The starting design is an antibody Fv that sits against the strands of a glutaredoxin and reaches onto the neighbouring loops and helices.

Target sequence: MNAKQAKLGEKEALELVEQVSEIYAAKGKKLVHLKLKKDQPSRETLKKLMLGPTGNLRAPTLRKGKTLLVGFDEETYEKLLG

Starting design: VH: QVQLVQSGAEVKKPGSSVKVSCKASGGDSSSYPISWVRQAPGQGLEWMGWILRKIGVANYAQKFQGRVIITADESSNTAYMELNSLKSEDTAVYYCAKQGIPSPGDSDDDPGGGIDIWGQGTMVTVSS VL: DIVLTQTPLSLPVSLGDQASISCRSSQSVYDEDFGDDLHWYLQKPGQSPKLLIYKVSNRYSGVPDRFSGSGSGTDFTLKISRVEAEDLGVYFCSQSLDFERMTFGAGTKLELK

A model of the two together, with the target as the first chain:
Amino acid sequence: MNAKQAKLGEKEALELVEQVSEIYAAKGKKLVHLKLKKDQPSRETLKKLMLGPTGNLRAPTLRKGKTLLVGFDEETYEKLLG
Amino acid sequence: QVQLVQSGAEVKKPGSSVKVSCKASGGDSSSYPISWVRQAPGQGLEWMGWILRKIGVANYAQKFQGRVIITADESSNTAYMELNSLKSEDTAVYYCAKQGIPSPGDSDDDPGGGIDIWGQGTMVTVSS
Amino acid sequence: DIVLTQTPLSLPVSLGDQASISCRSSQSVYDEDFGDDLHWYLQKPGQSPKLLIYKVSNRYSGVPDRFSGSGSGTDFTLKISRVEAEDLGVYFCSQSLDFERMTFGAGTKLELK
């Protein structure tokens, strides 16, 4: 699933989270890995990592199977899709 | 558990390149960063960069940007660090290592960004 | 880069002594989501470094309880309650706040008087 074509809010982001087992998030120069079952992140943590200042899902966001990638550059996504 | 075994010692001339291998066993090496850290004789530790194959990301310390290339081969479960344009000050032991990724929450078996498994090291000597 | 300054650089001890090693960072290593991302390693002579303490105070698997870590923000301490011969070597602190740019302290050599 590719979120770059739609404006998705907090509700849609949390729905995506229910469909995956892990999230890799890039925020600035930080890499964050959430193992959803093990880490059981709070709603606030998920919002911080997944949503931009407007409350919409950060673009680009890519789903590959049970893995969600948030905020990586276009080159990274091309390698994963390719 | 996870083990990292590196290629053997190398002697190189200034201006040449070296490529050190790091073979992982005991798990899927694509799922964690493989980092490279070097140590000049009698000196401290210097982080060079890392690769995480699962998401196709490699990153380098600014000091090494343009001289280091970190890659991985899925078929052999092996990561590589190539350092170009070698100088005598590049003489060091080069380690590969399994680095953790920070995760929110408190887990006794989650080292955060710490390095929990180190390879045995590869001595690279640069001399004429 | 975040500079880590370790003191002392050399720490002579007798076996059974308490030892204390300081690591001071040039800026806070605190992250509001992950806490202080500061770690300690021991490198024994002729060996690779080994993780002792992660995230300030968590002992890695197999590390004896005589090792403890403390601190926050910019000031961190590793303590050994009773030094044993197997504890001799060089201790490094490291930070991984900016995960893409990890740095290490210069090391503290724990050695016999």

Every structure and binding outcome here is computed, not measured. HC and LC mark the binder's heavy and light chains, each numbered sequentially rather than by an antibody scheme.

HC Trp50, Leu52, Ile55 and Ile101, with LC Phe34 and Phe99, cover a largely hydrophobic patch around target Tyr24, Leu31 and Val32. Nearby, HC Lys54 forms a salt bridge with target Glu22, while LC Glu32 and Asp33 pair with target Lys48. Each trial changes the best design so far, called the template.

Q: HC serine 31, which grazes target Tyr24, changes to valine. Is the variant expected to bind less well than the template?

A: Yes, weaker binding is predicted. The variant has no reliable pose, so contacts cannot explain why. Valine's branching next to the backbone may suit this CDR-H1 position poorly.

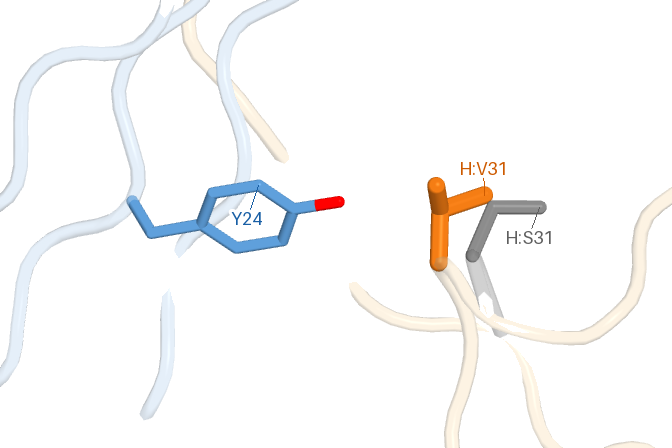
HC serine 31 (gray) to valine (orange), overlaid on the template's pose beside target Tyr24 (blue). Throughout, dashed lines are the polar contacts of just the one model drawn; the text goes by what most predictions agree on, which may be fewer bonds.

Q: HC Lys54 pairs with target Glu22 and rests on Tyr24, while HC Pro102 shares a backbone hydrogen bond with target His33. Hypothetically, would lysine 54 to histidine plus proline 102 to arginine make predicted binding worse or better?

A: Worse, by prediction, with no dependable pose. Histidine may forfeit the salt bridge, or arginine may be unwelcome among the target's lysines, but neither change is isolated.

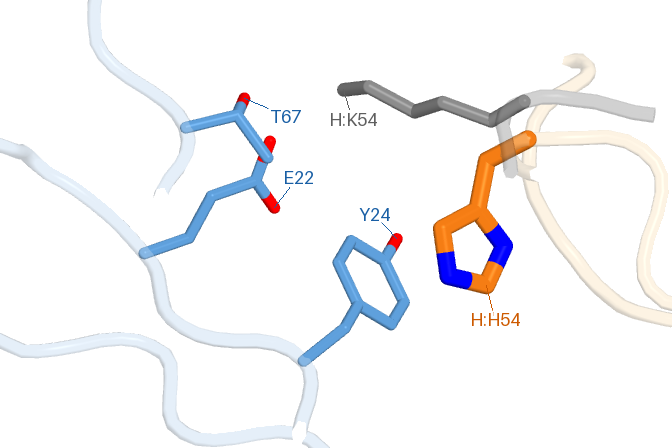
HC lysine 54 to histidine, overlaid on the template's pose with target Glu22, Tyr24 and Thr67.

Q: LC glutamate 100, in CDR-L3, brushes target Lys29. Where does changing it to arginine leave the design?

A: Ahead in predicted binding, and it becomes the template. Arginine only skims target Gly28 and Lys29, so the benefit may be indirect. Elsewhere, backbone hydrogen bonds appear from HC Ser31 to target Tyr24 and from LC Ser96 to target Lys30.

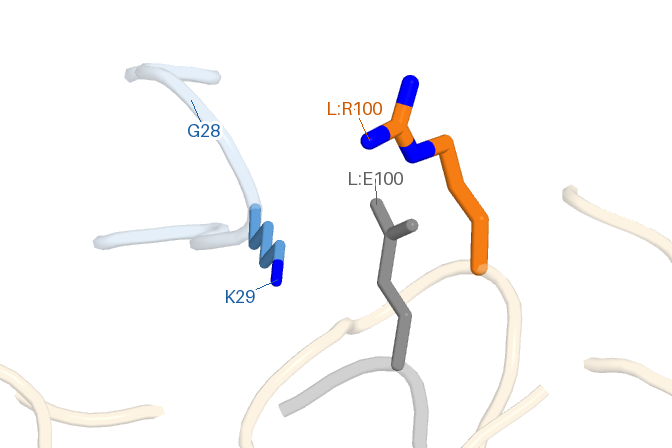
LC glutamate 100 to arginine, with target Gly28 and Lys29.

Q: LC Gln27, in CDR-L1, lightly touches target Lys29. True or false: glutamine 27 to aspartate would boost predicted affinity.

A: False; predicted affinity stays level, and glutamine remains. Aspartate makes no lasting contact, probably being too short to reach the lysine.

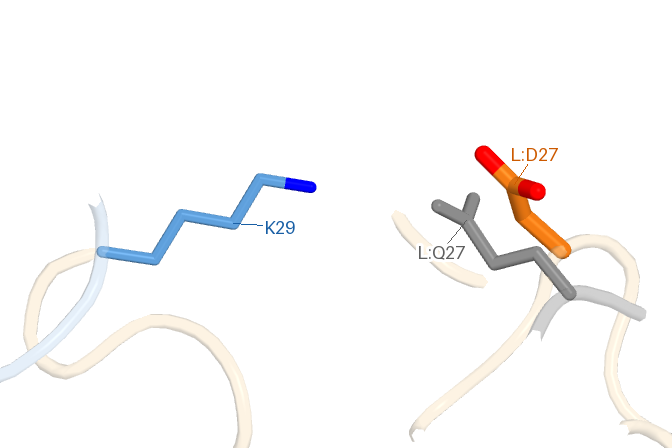
LC glutamine 27 to aspartate, near target Lys29.

Q: HC Pro102 bonds to the backbone of target His33, and LC Leu97 leans on target Lys29. Does proline 102 to leucine, together with leucine 97 to tyrosine, gain or lose computed affinity?

A: It gains predicted affinity, and both changes enter the template. HC Leu102 keeps the backbone bond and adds packing against target Lys30 and Val32, while LC Tyr97 still rests on target Lys29. LC Gln27 gains a hydrogen bond to that lysine, and LC Asp31 a salt bridge to target Lys30. Extra nonpolar contact plausibly helps, though this trial cannot divide the credit.

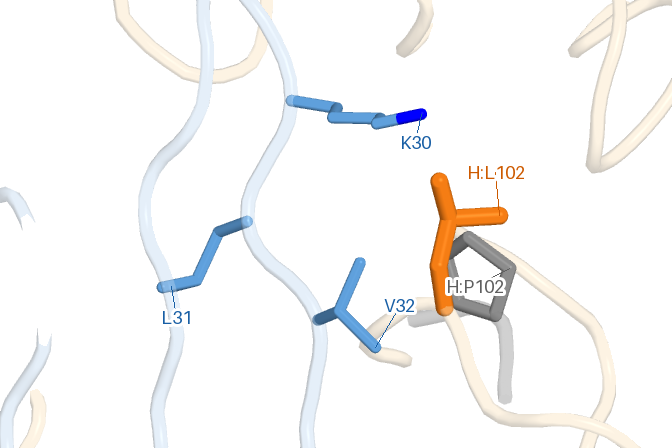
HC proline 102 to leucine, with target Lys30, Leu31 and Val32.

Q: HC Gly105, in CDR-H3, has no persistent target contact. Would one expect glycine 105 to aspartate to weaken binding?

A: No, comparable binding is expected, so the template stands. The new acid lies near target Asp39, and packing gained by HC Lys54 and Val57 may offset the repulsion.

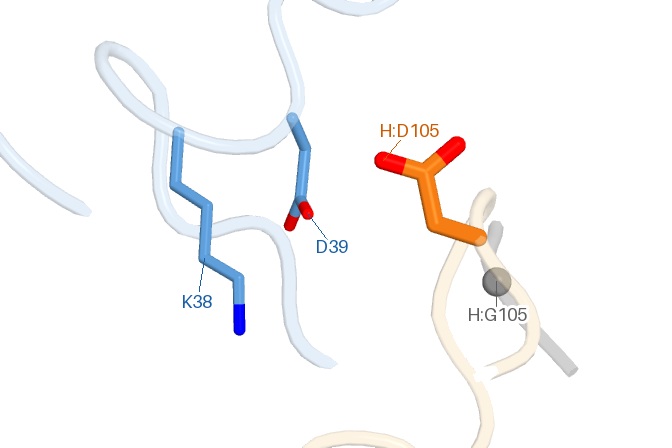
HC glycine 105 to aspartate, near target Lys38 and Asp39.

Q: HC Asp109 grazes target Lys38, and LC Asp31 both packs against and pairs with target Lys30. Would aspartate 109 to threonine plus aspartate 31 to leucine make predicted binding worse or better?

A: Neither, as modelled, and the pair is set aside. Threonine holds no contact, and leucine keeps the packing without the salt bridge. New links, including a salt bridge from LC Asp98 to target Lys29, may compensate.

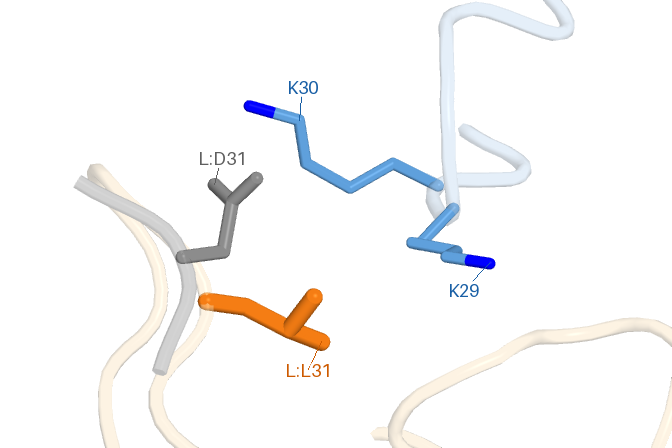
LC aspartate 31 to leucine, with target Lys29 and Lys30.

Q: HC Val57, in CDR-H2, sits against target Phe72. Where does valine 57 to leucine stand relative to the template?

A: Level in computed binding, so valine stays. Leucine meets the same ring, and its extra carbon apparently adds little.

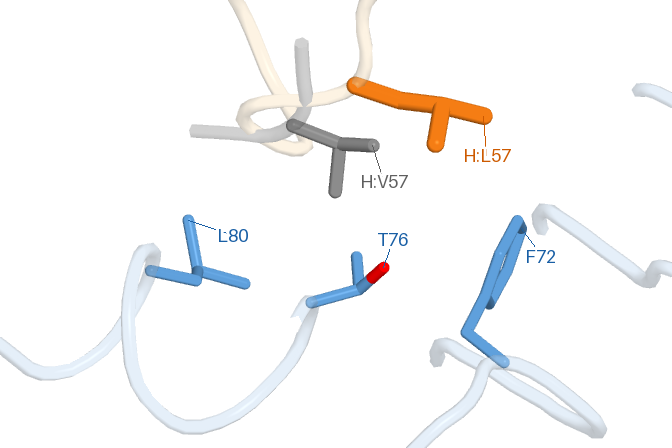
HC valine 57 to leucine, with target Phe72, Thr76 and Leu80.

Q: LC Asp33, in CDR-L1, forms a salt bridge with target Lys48. True or false: aspartate 33 to asparagine would raise predicted affinity.

A: False; modelled affinity holds steady, and aspartate is retained. Neutral asparagine only brushes target Thr45 and Lys48. The bridge may be dispensable because LC Glu32 pairs with the same lysine, and LC Phe34 gains contact with target Leu49.

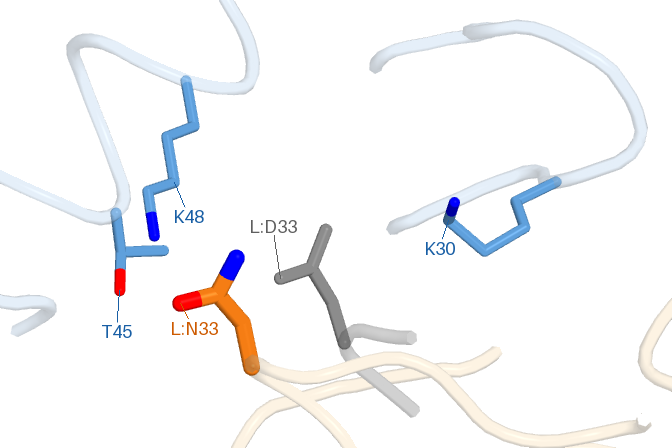
LC aspartate 33 to asparagine, with target Lys30, Thr45 and Lys48.

Q: HC Asp110, in CDR-H3, just reaches target Lys35 and Lys38. Does aspartate 110 to glutamate gain or lose modelled affinity?

A: Neither; predicted affinity is unchanged, as is the template. The longer acid forms a salt bridge with target Lys35 but also approaches Asp39, so attraction and repulsion may cancel.

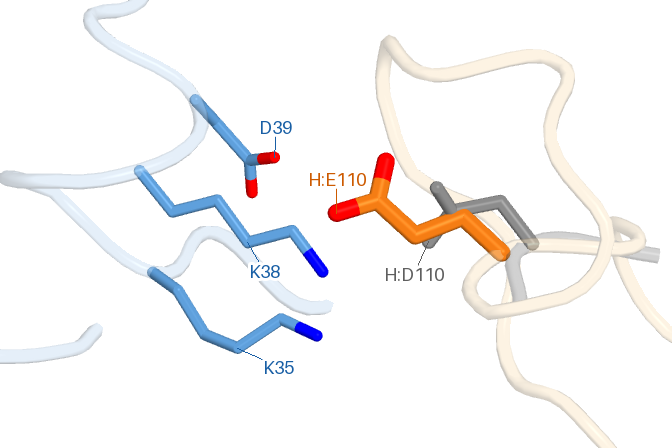
HC aspartate 110 to glutamate, with target Lys35, Lys38 and Asp39.

Q: HC Ser31 hydrogen-bonds through its backbone to target Tyr24. Is serine 31 to glycine expected to weaken binding?

A: No, comparable binding is predicted, and serine stays. Glycine makes the same bond, suggesting that the serine side chain contributes little.

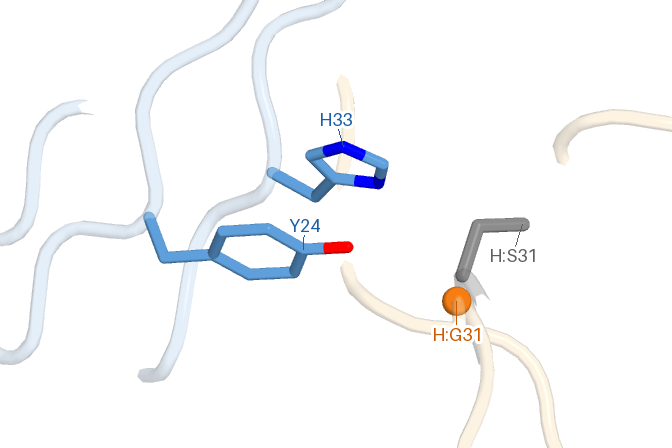
HC serine 31 to glycine, with target Tyr24 and His33.

Q: HC Leu102 lies against target Lys30 and Val32 and bonds to the His33 backbone. Hypothetically, would leucine 102 to proline make computed binding worse or better?

A: Worse, by prediction, so leucine is kept. Proline preserves the backbone bond but loses the packing, and HC Ile55 and Val57 slip off target Phe72. This lone change shows that leucine matters in the template, probably through its greater nonpolar reach.

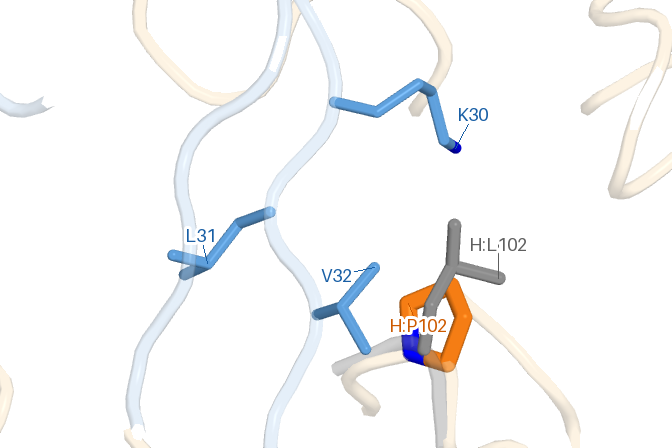
HC leucine 102 to proline, with target Lys30, Leu31 and Val32.

Q: HC Asp109, in CDR-H3, makes glancing contact with target Lys38. Where does aspartate 109 to serine stand?

A: Level with the template in predicted binding, and it is not adopted. Serine touches the lysine just as lightly, so the charge here seems unimportant. LC Asp31 also loses its bridge to target Lys30, at no evident cost.

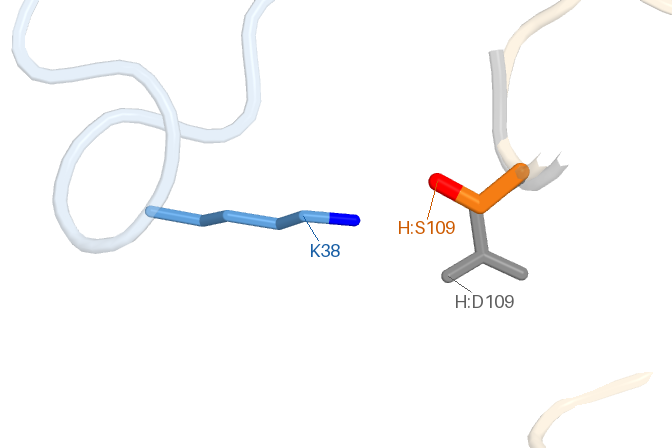
HC aspartate 109 to serine, near target Lys38.

Q: LC Asp98, in CDR-L3, rests against target Lys29. True or false: aspartate 98 to glycine would boost predicted affinity.

A: False; computed affinity goes down, and the change is dropped. Glycine scarcely meets target Lys29 and Lys30, and LC Gln27 loses its hydrogen bond to the former. Removing the acid likely costs packing and charge attraction, and may loosen the loop.

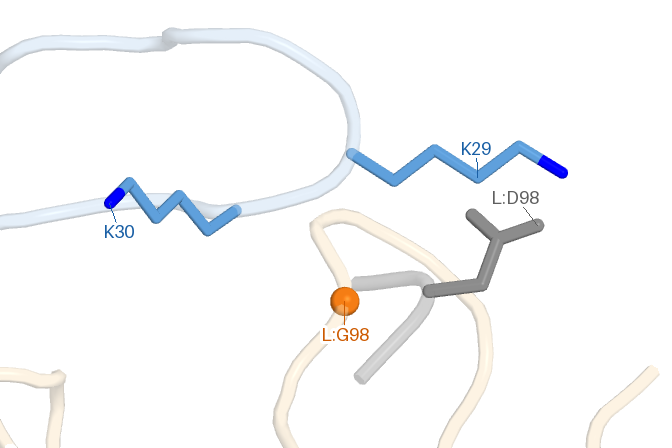
LC aspartate 98 to glycine, with target Lys29 and Lys30.

Q: HC Ser31 has its backbone hydrogen bond to target Tyr24. Does serine 31 to lysine gain or lose modelled affinity?

A: It gains predicted affinity and becomes the template. The contacts do not explain this: lysine only grazes target Tyr24, and HC Leu102 loses its packing against target Val32. Longer-range electrostatics might contribute, and lysine, like serine and glycine, lacks valine's branching.

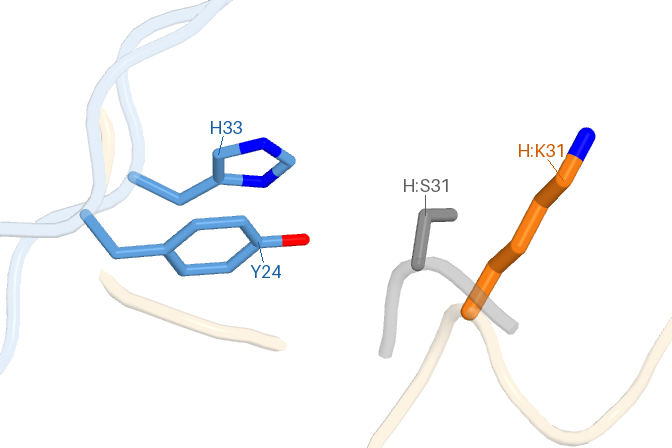
HC serine 31 to lysine, with target Tyr24 and His33.

Q: HC Val57 still sits against target Phe72. On this template, would one expect valine 57 to leucine to weaken binding?

A: No, comparable binding is again expected, and valine remains. Leucine lightly touches target Leu31, Phe72 and Thr76, apparently finding no snugger fit.

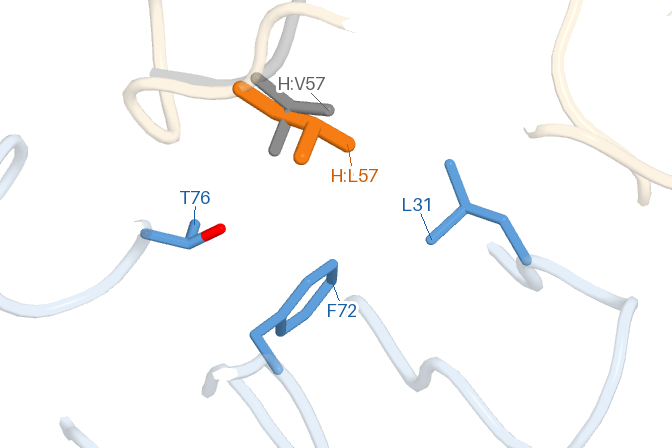
HC valine 57 to leucine, with target Leu31, Phe72 and Thr76.

The best design carries HC serine 31 to lysine, HC proline 102 to leucine, LC leucine 97 to tyrosine and LC glutamate 100 to arginine. It is predicted to bind far better than the starting design, with moderate confidence in the modelled interface.

Final design: VH: QVQLVQSGAEVKKPGSSVKVSCKASGGDSSKYPISWVRQAPGQGLEWMGWILRKIGVANYAQKFQGRVIITADESSNTAYMELNSLKSEDTAVYYCAKQGILSPGDSDDDPGGGIDIWGQGTMVTVSS VL: DIVLTQTPLSLPVSLGDQASISCRSSQSVYDEDFGDDLHWYLQKPGQSPKLLIYKVSNRYSGVPDRFSGSGSGTDFTLKISRVEAEDLGVYFCSQSYDFRRMTFGAGTKLELK

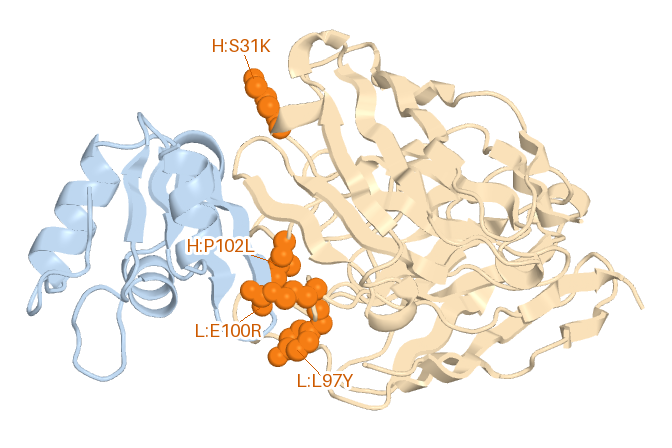
The final complex, with the target pale blue, the binder pale orange and side chains that differ from the start as orange spheres.

For this target, the predictions favor a hydrophobic centre. HC Trp50, Leu52, Ile55, Val57 and Ile101, with LC Phe34 and Phe99, cover target Tyr24, Leu31, Val32 and Phe72. At HC 102 they favor leucine, which adds packing against target Lys30 to a backbone bond with His33. They also favor aspartate at LC 98 against target Lys29, where LC Tyr97 fits too, though its own contribution is untested. Lysine at HC 31 and arginine at LC 100 are preferred despite making little direct contact.

Around that centre, HC Lys54 pairs with target Glu22, while HC Asp110 and LC Asp31, Glu32 and Asp33 meet target lysines. The bridges from LC 31 and 33 each appear dispensable, and neither acids placed near target Asp39 nor leucine at HC 57 bring a predicted gain. The choices to avoid are valine at HC 31, proline at HC 102, glycine at LC 98, and histidine at HC 54 combined with arginine at HC 102.